# Reshaping a minibinder against glycerate dehydrogenase

We began with a 69-residue minibinder set against bacterial glycerate dehydrogenase.

Target: MVSFEELLASSDIISIHSPLNDKTKNLITMREMKLMKSSAVIVNLGSGGIVNERDLATAVDEGIIAGAAVVVFEKEPLPSDHPYLVMNYPERILLTPHVGWASIQARSRLAGMIVENIKSIL

Starting binder: EIYIIFISIDKDGNVKFDGYEDEDSEEDEEEELLYYLSALQFASRFMSPEMVEKIAKGFIKKIKEKLNQ

Modelled complex:
């Protein structure tokens, strides 16, 4: 049986696709990030607040993890003093509000087309 | 509902795709493939080309297995 902590420690990419609720709020904090490989990447495509935003900025800036891509935020627009906007190494985080949603819909159509094309060749 | 995907390369160089979900999750097969594609696309800019290639090959293998069932 593989625990959540074992998954965190062994993964190269983790990606969140959950909604925000009592079970998911602050599910990933500095504690969880410190269990991860220093080469690992977090992708949040779920909801803002599932990954603690201050902790994520700190962890990426300090090299605890290699980088992060964040499409969802607790509050938009981000205040100018938001942790993501005052990082020492802003190139280590990708901030793409709203692009992820449109991309997910387009990729759903693309994934279906890819599967059908592969079936026609095989 | 909790839905988190994990992508890892094990000690033998094999790529693993794991999920962490609660019992209320209702993702279908096509949606799951989209999640893996999205995760790789967004994460790839923080990874070596070698690692991206390994994960992409593992993903292609996963798709082929689904087509051959």
């Amino acid at each position: 049986m593989v625990s959540f902590e074992e998954l965190l420690a062994s993964s190269d990419i983790i990606s969140i696709h959950s909604p925000l609720n009592d079970k998911t709020k602050n599910l990933i904090t500095m504690r969880e990030m410190k269990l991860m490989k220093s080469s690992a990447v977090i992708v949040n495509l779920g909801s803002g607040g599932i990954v603690n935003e201050r902790d994520l900025a700190t962890a990426v800036d300090e090299g605890i993890i290699a980088g992060a891509a964040v499409v969802v935020f607790e509050k938009e627009p981000l205040p100018s003093d938001h942790p993501y906007l005052v990082m020492n190494y802003p190139e280590r985080i990708l901030l793409t509000p709203h692009v992820g949603w449109a991309s997910i819909q387009a990729r759903s159509r693309l994934a279906g087309m890819i599967v059908e094309n592969i079936k026609s060749i095989l | 509902e909790i839905y988190i995907i994990f992508i890892s390369i094990d000690k033998d160089g094999n790529v693993k795709f794991d999920g962490y979900e609660d019992e209320d999750s209702e993702e279908d097969e096509e949606e799951e493939l989209l999640y893996y594609l999205s995760a790789l696309q967004f994460a790839s800019r923080f990874m070596s080309p070698e690692m991206v290639e390994k994960i992409a090959k593992g993903f292609i293998k996963k798709i082929k297995e689904k087509l051959n069932q």

The binder's first strand paired with the target backbone at D12, I13, S15 and H17, laying its F6 against target F4, L7 and I14. Its first helix placed F42, A43 and F46 on a largely hydrophobic surface, and its second reached target I118 and L122.

All structures and binding outcomes here were computer predictions, not measurements. Each mutant was built on, and compared with, the best design so far: the template.

## 1. L33->E/A43->L/L67->W

L33->E/A43->L/L67->W produced far looser predicted binding than the template. Binder A43 had nestled against target I13 and V41, and L67 against I118, K119 and L122. Larger side chains may have crowded those sites, but the mutant could not be placed reliably.

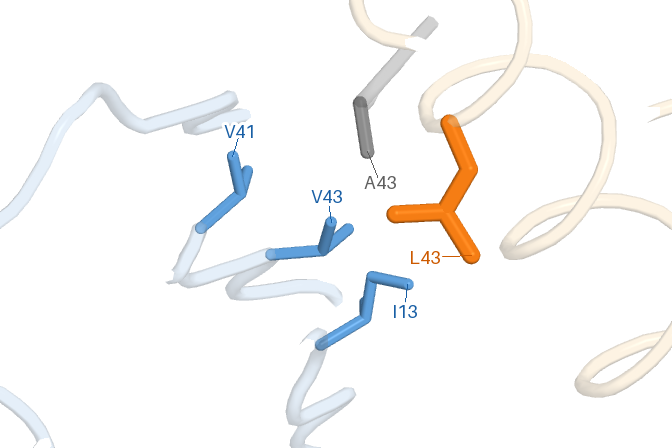
A43->L beside target I13, V41 and V43, with the old side chain gray, the new one orange and target residues blue. Each close-up shows one of several predicted models, with close polar atoms joined by dashes; the discussion ignores those that don't recur across predictions.

## 2. Y20->H/L40->N/F46->Y/L67->F

With Y20->H/L40->N/F46->Y/L67->F, predicted binding went sharply down. Binder Y20 had rested on target F4, and F46 among V41, A68 and I93. Again no trustworthy arrangement emerged, leaving the cause open.

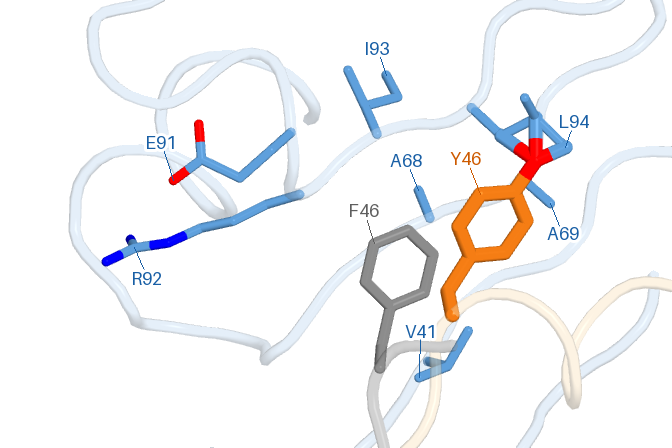
F46->Y with target V41, A68, R92 and I93.

## 3. G19->K/F42->L/L67->I

The G19->K/F42->L/L67->I mutant was predicted to engage the target far more strongly than the template did. Binder L42 kept target V43 and L45 but gave up A69, V71 and L94. Binder I67 had no lasting contact, and K19 only brushed target L7. This leaner interface did not explain the gain, but the mutant became our template.

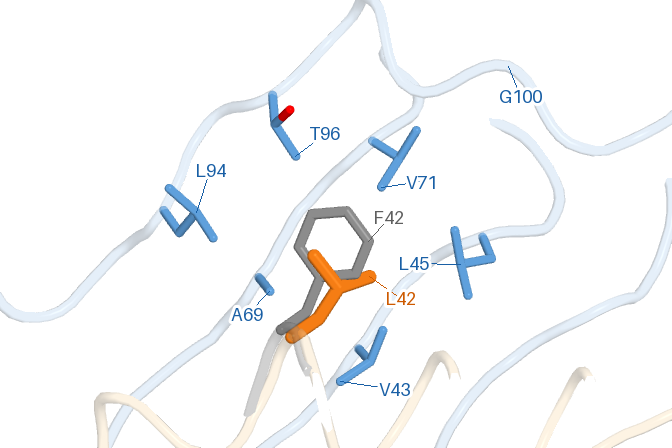
F42->L with target V43, L45, A69 and V71.

## 4. Y3->L/F6->M/I9->E/I60->W

Next came Y3->L/F6->M/I9->E/I60->W, which underperformed the template in predicted binding. Binder positions 3 and 9 kept their hydrogen bonds, which ran through the backbone. Binder M6 held target F4, L7 and I14 but lost L8 and S11, perhaps filling that hollow less well than a ring.

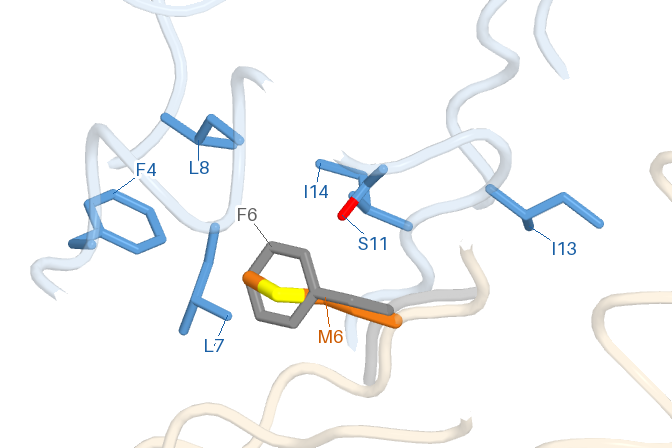
F6->M with target F4, L7, L8, S11 and I14.

## 5. E1->S/I2->D/F6->S

Bearing E1->S/I2->D/F6->S, the binder was expected to bind less strongly. Its S6 hydrogen-bonded to target S11 but let go of F4, L8 and I14, probably a poor exchange for hydrophobic burial. Binder D2 took over the packing against target P19.

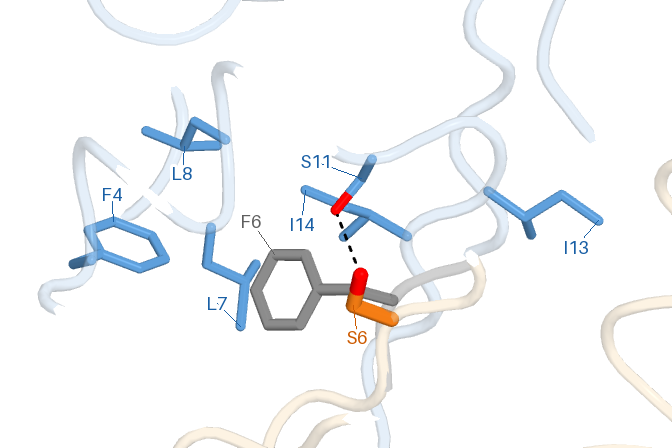
F6->S with target F4, L7, S11 and I14.

## 6. Y3->Q/F6->N/Y35->N

Y3->Q/F6->N/Y35->N gave much looser modelled binding. Like serine, binder N6 bonded to target S11 and abandoned F4, L8 and I14. Binder Q3 and N35 still touched target H17, though shedding three aromatic rings probably left less surface buried.

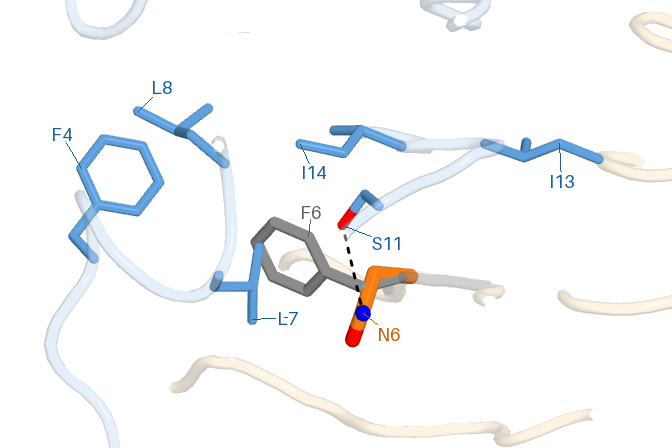
F6->N with target F4, L7, S11 and I14.

## 7. Y3->L/L37->Y/L42->N/F46->Y

With Y3->L/L37->Y/L42->N/F46->Y, computed binding fell. Binder N42 left target L45 and hydrogen-bonded to the H98 backbone, while binder Y46 left target A68 and bonded to the backbone of E91 and L94. Those bonds may not have repaid the cost of stripping water from polar groups.

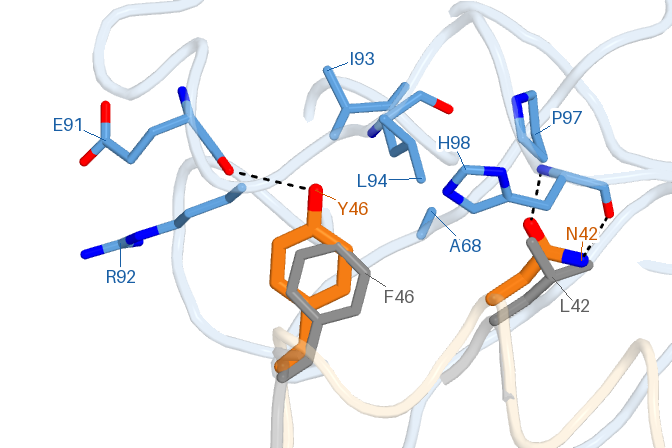
F46->Y and L42->N with target E91, L94, P97 and H98.

## 8. E1->Q/K57->P/F59->H

The E1->Q/K57->P/F59->H mutant engaged the target far less strongly in the prediction. Binder Q1 stayed on target P19, and H59 reached I118. Binder P57 made no steady contact, but proline lacks the amide hydrogen a helix needs and may have distorted the second helix.

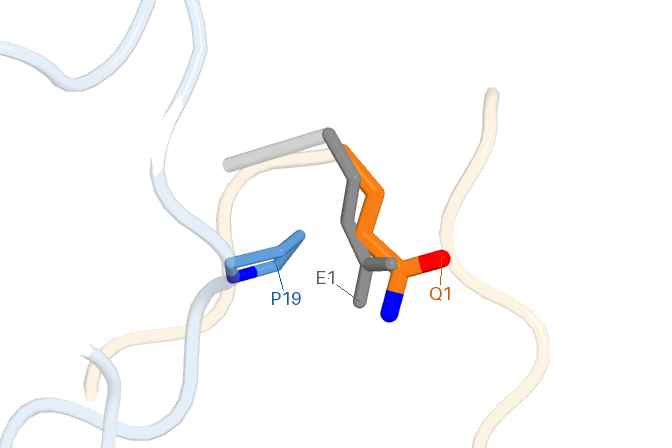
E1->Q beside target P19.

## 9. I5->V/L37->R/S38->D/M47->L

Then came I5->V/L37->R/S38->D/M47->L, which outperformed the template in predicted binding. Binder V5, a good strand former, stayed paired with target S15, and L47 stayed on I13. Binder R37 and D38 only skimmed the target. The contacts offered no clear reason, and we carried all four substitutions forward.

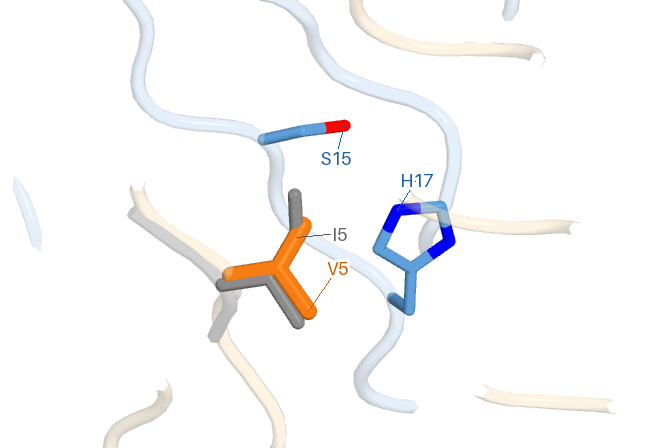
I5->V with target S15 and H17.

## 10. E1->L/Y35->T/A43->I

Bearing E1->L/Y35->T/A43->I, the binder was predicted to bind much less strongly. Its L1 and T35 kept target P19 and H17, but I43 traded target V41 for V43. The binder shifted and its M51 left target D12, suggesting too little room for isoleucine.

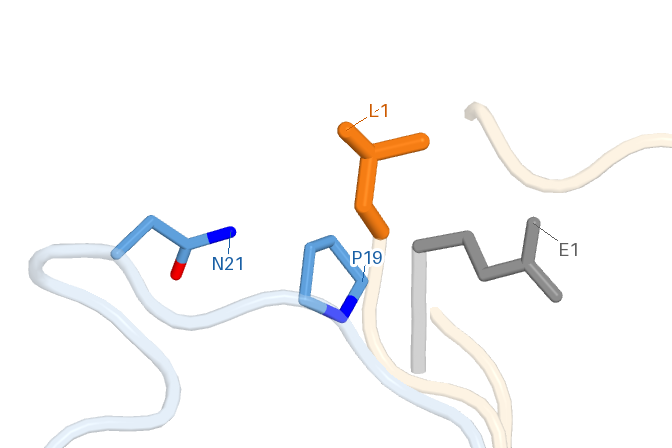
E1->L with target P19 and N21.

## 11. S8->D/E31->K/Y35->E

S8->D/E31->K/Y35->E produced far looser computed binding. Binder D8 gained a hydrogen bond to target S10, but brought negative charge near target D12, a possible repulsion. Binder E35 still met target H17, without a ring, and V5 stopped packing against S15.

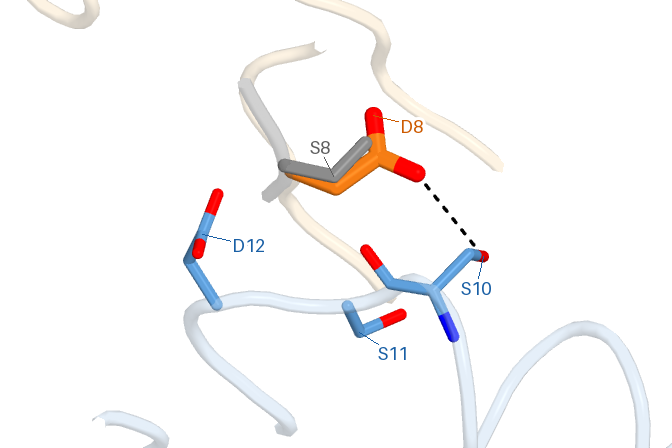
S8->D with target S10, S11 and D12.

## 12. I4->L/I7->H/I63->E

With I4->L/I7->H/I63->E, predicted binding dropped steeply. Binder L4 exchanged target F4 for L27, and H7 added a hydrogen bond to target S15. The binder moved, and its L42 lost target L45. Binder E63 made no lasting contact, though its charge may have unsettled the fold.

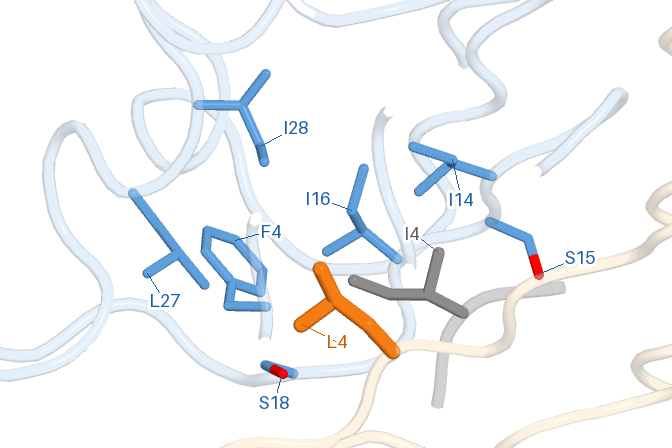
I4->L with target F4, I16 and L27.

## 13. I9->L/D28->W/F46->Y/L47->I

The I9->L/D28->W/F46->Y/L47->I mutant was modelled as engaging the target less strongly than the template. Binder Y46 again gave up target A68 while bonding to the E91 and L94 backbone, and I47 only grazed target I13. Poorer hydrophobic fit was a plausible cause.

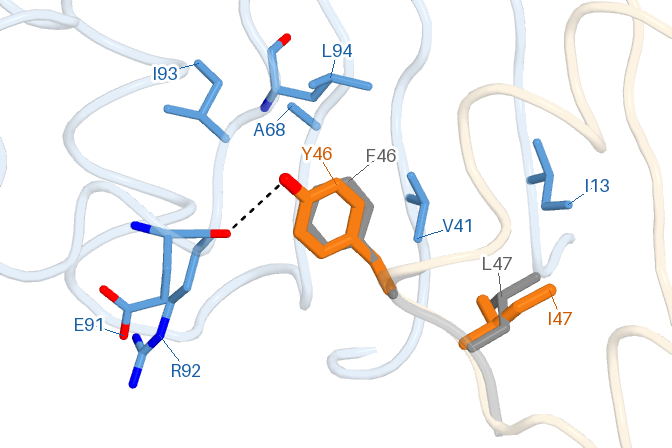
F46->Y and L47->I with target I13, V41, E91 and L94.

## 14. E30->A/R37->L/A43->R

After that came E30->A/R37->L/A43->R, which fell far short of the template in predicted binding. Binder R43 kept target I13 but lost V41, and the binder shifted, its F46 leaving target I93. A long, charged side chain probably suited this snug, nonpolar site badly.

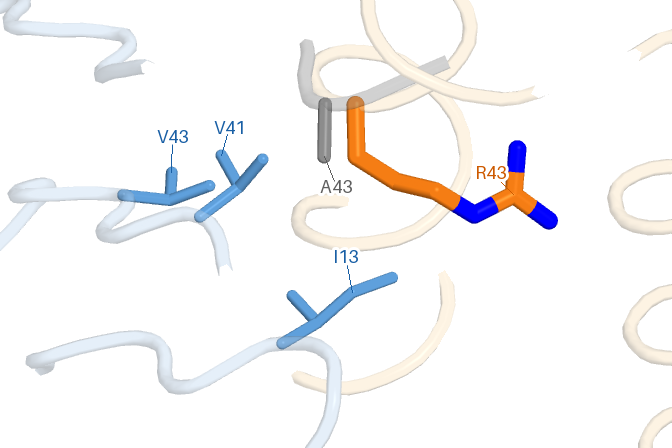
A43->R with target I13, V41 and V43.

## 15. I4->Y/F6->N/L34->I/F46->W

Bearing I4->Y/F6->N/L34->I/F46->W, the binder was expected to bind far less strongly. Its Y4 touched more of the target, but N6 lost target F4 and L7, and W46 lost A68 and L94. The binder moved, perhaps because one hydrophobic anchor had turned polar and the other had grown too large.

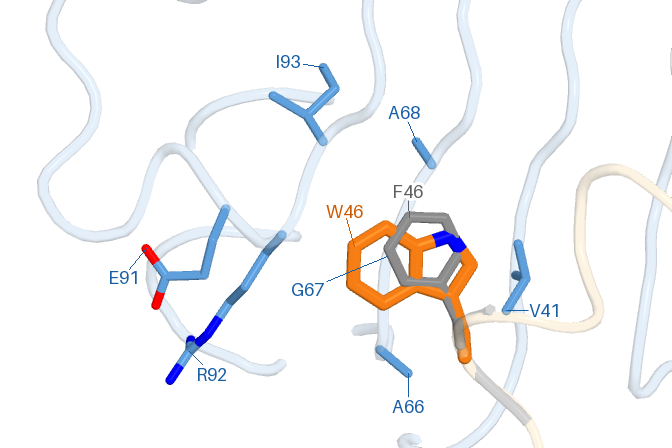
F46->W with target V41, G67, A68 and I93.

## 16. E1->S/A56->R/F59->L

E1->S/A56->R/F59->L produced tighter predicted binding. Binder L59 lay against target I121, whereas F59 had met I114 and I118. Binder S1 only brushed target P19, R56 made no steady contact, and D22 formed a salt bridge with target K23. Repacking or that bridge may have helped, and this became the template.

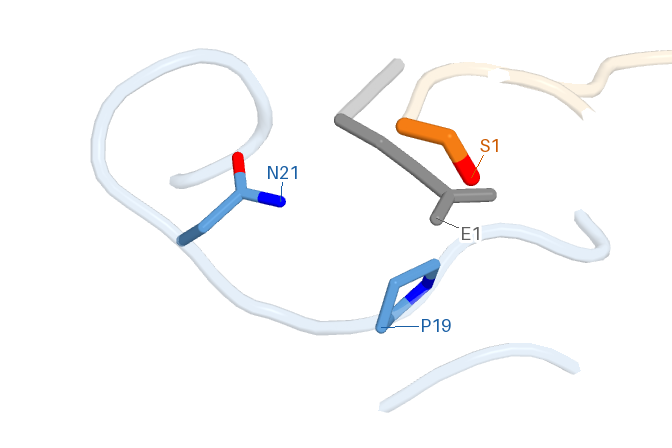
E1->S with target P19 and N21.

## 17. S1->K/Y3->F/L59->H

With S1->K/Y3->F/L59->H, computed binding went sharply down. Binder K1 leaned on target P19, and F3 preserved the strand pairing. Binder H59 lost target I121, suggesting that this position preferred a nonpolar side chain.

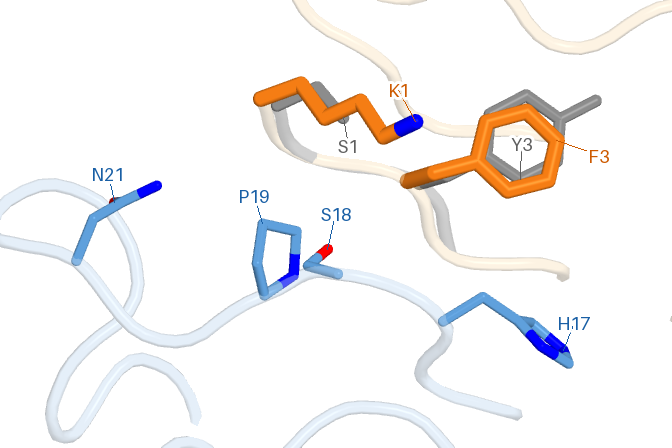
Y3->F and S1->K with target H17, S18 and P19.

## The final design

Mutant 16 was the best overall, combining the substitutions of mutants 3, 9 and 16. It had a confidently modelled interface and far better predicted binding than the start.

Final binder: SIYIVFISIDKDGNVKFDKYEDEDSEEDEEEELLYYRDALQLASRFLSPEMVEKIRKGLIKKIKEKINQ

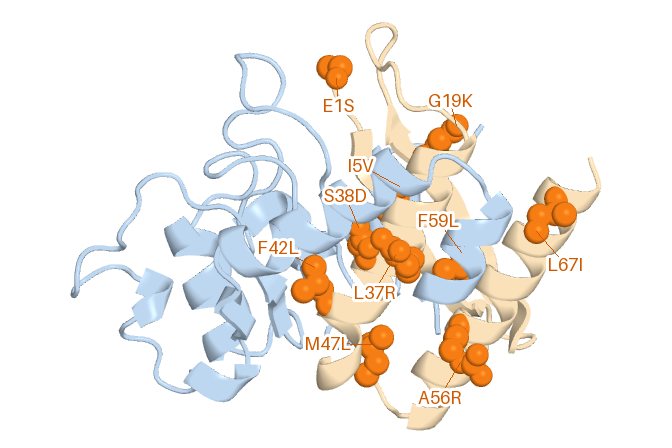
The final complex, with the target pale blue, the binder pale orange and side chains that differ from the start as orange spheres.

## What this target wanted

Because substitutions always came in groups, these preferences remained inferences.

The predictions favored a binder strand paired along target D12 to H17, with hydrophobic I4 on target F4 and I16, compact V5 on S15, and I7 on I13. Binder F6 covered target F4, L7 and I14, while binder Y3 and Y35 lay against target H17.

Along and just beyond the binder's first helix, they favored L42 against target V43 and L45, small A43 and aliphatic L47 against I13 and V41, and F46 among V41, A68, I93 and L94. On its second helix, aliphatic L59, I60, I63 and I67 covered the target patch formed by I118, I121 and L122. Binder D22 and D24 supplied salt bridges to target K23.

The predictions disfavored mutants that enlarged binder A43, replaced the rings at 3, 6, 35 or 46, or put histidine at 59 or proline in the second helix. Above all, they favored keeping hydrophobic packing over trading it for extra hydrogen bonds.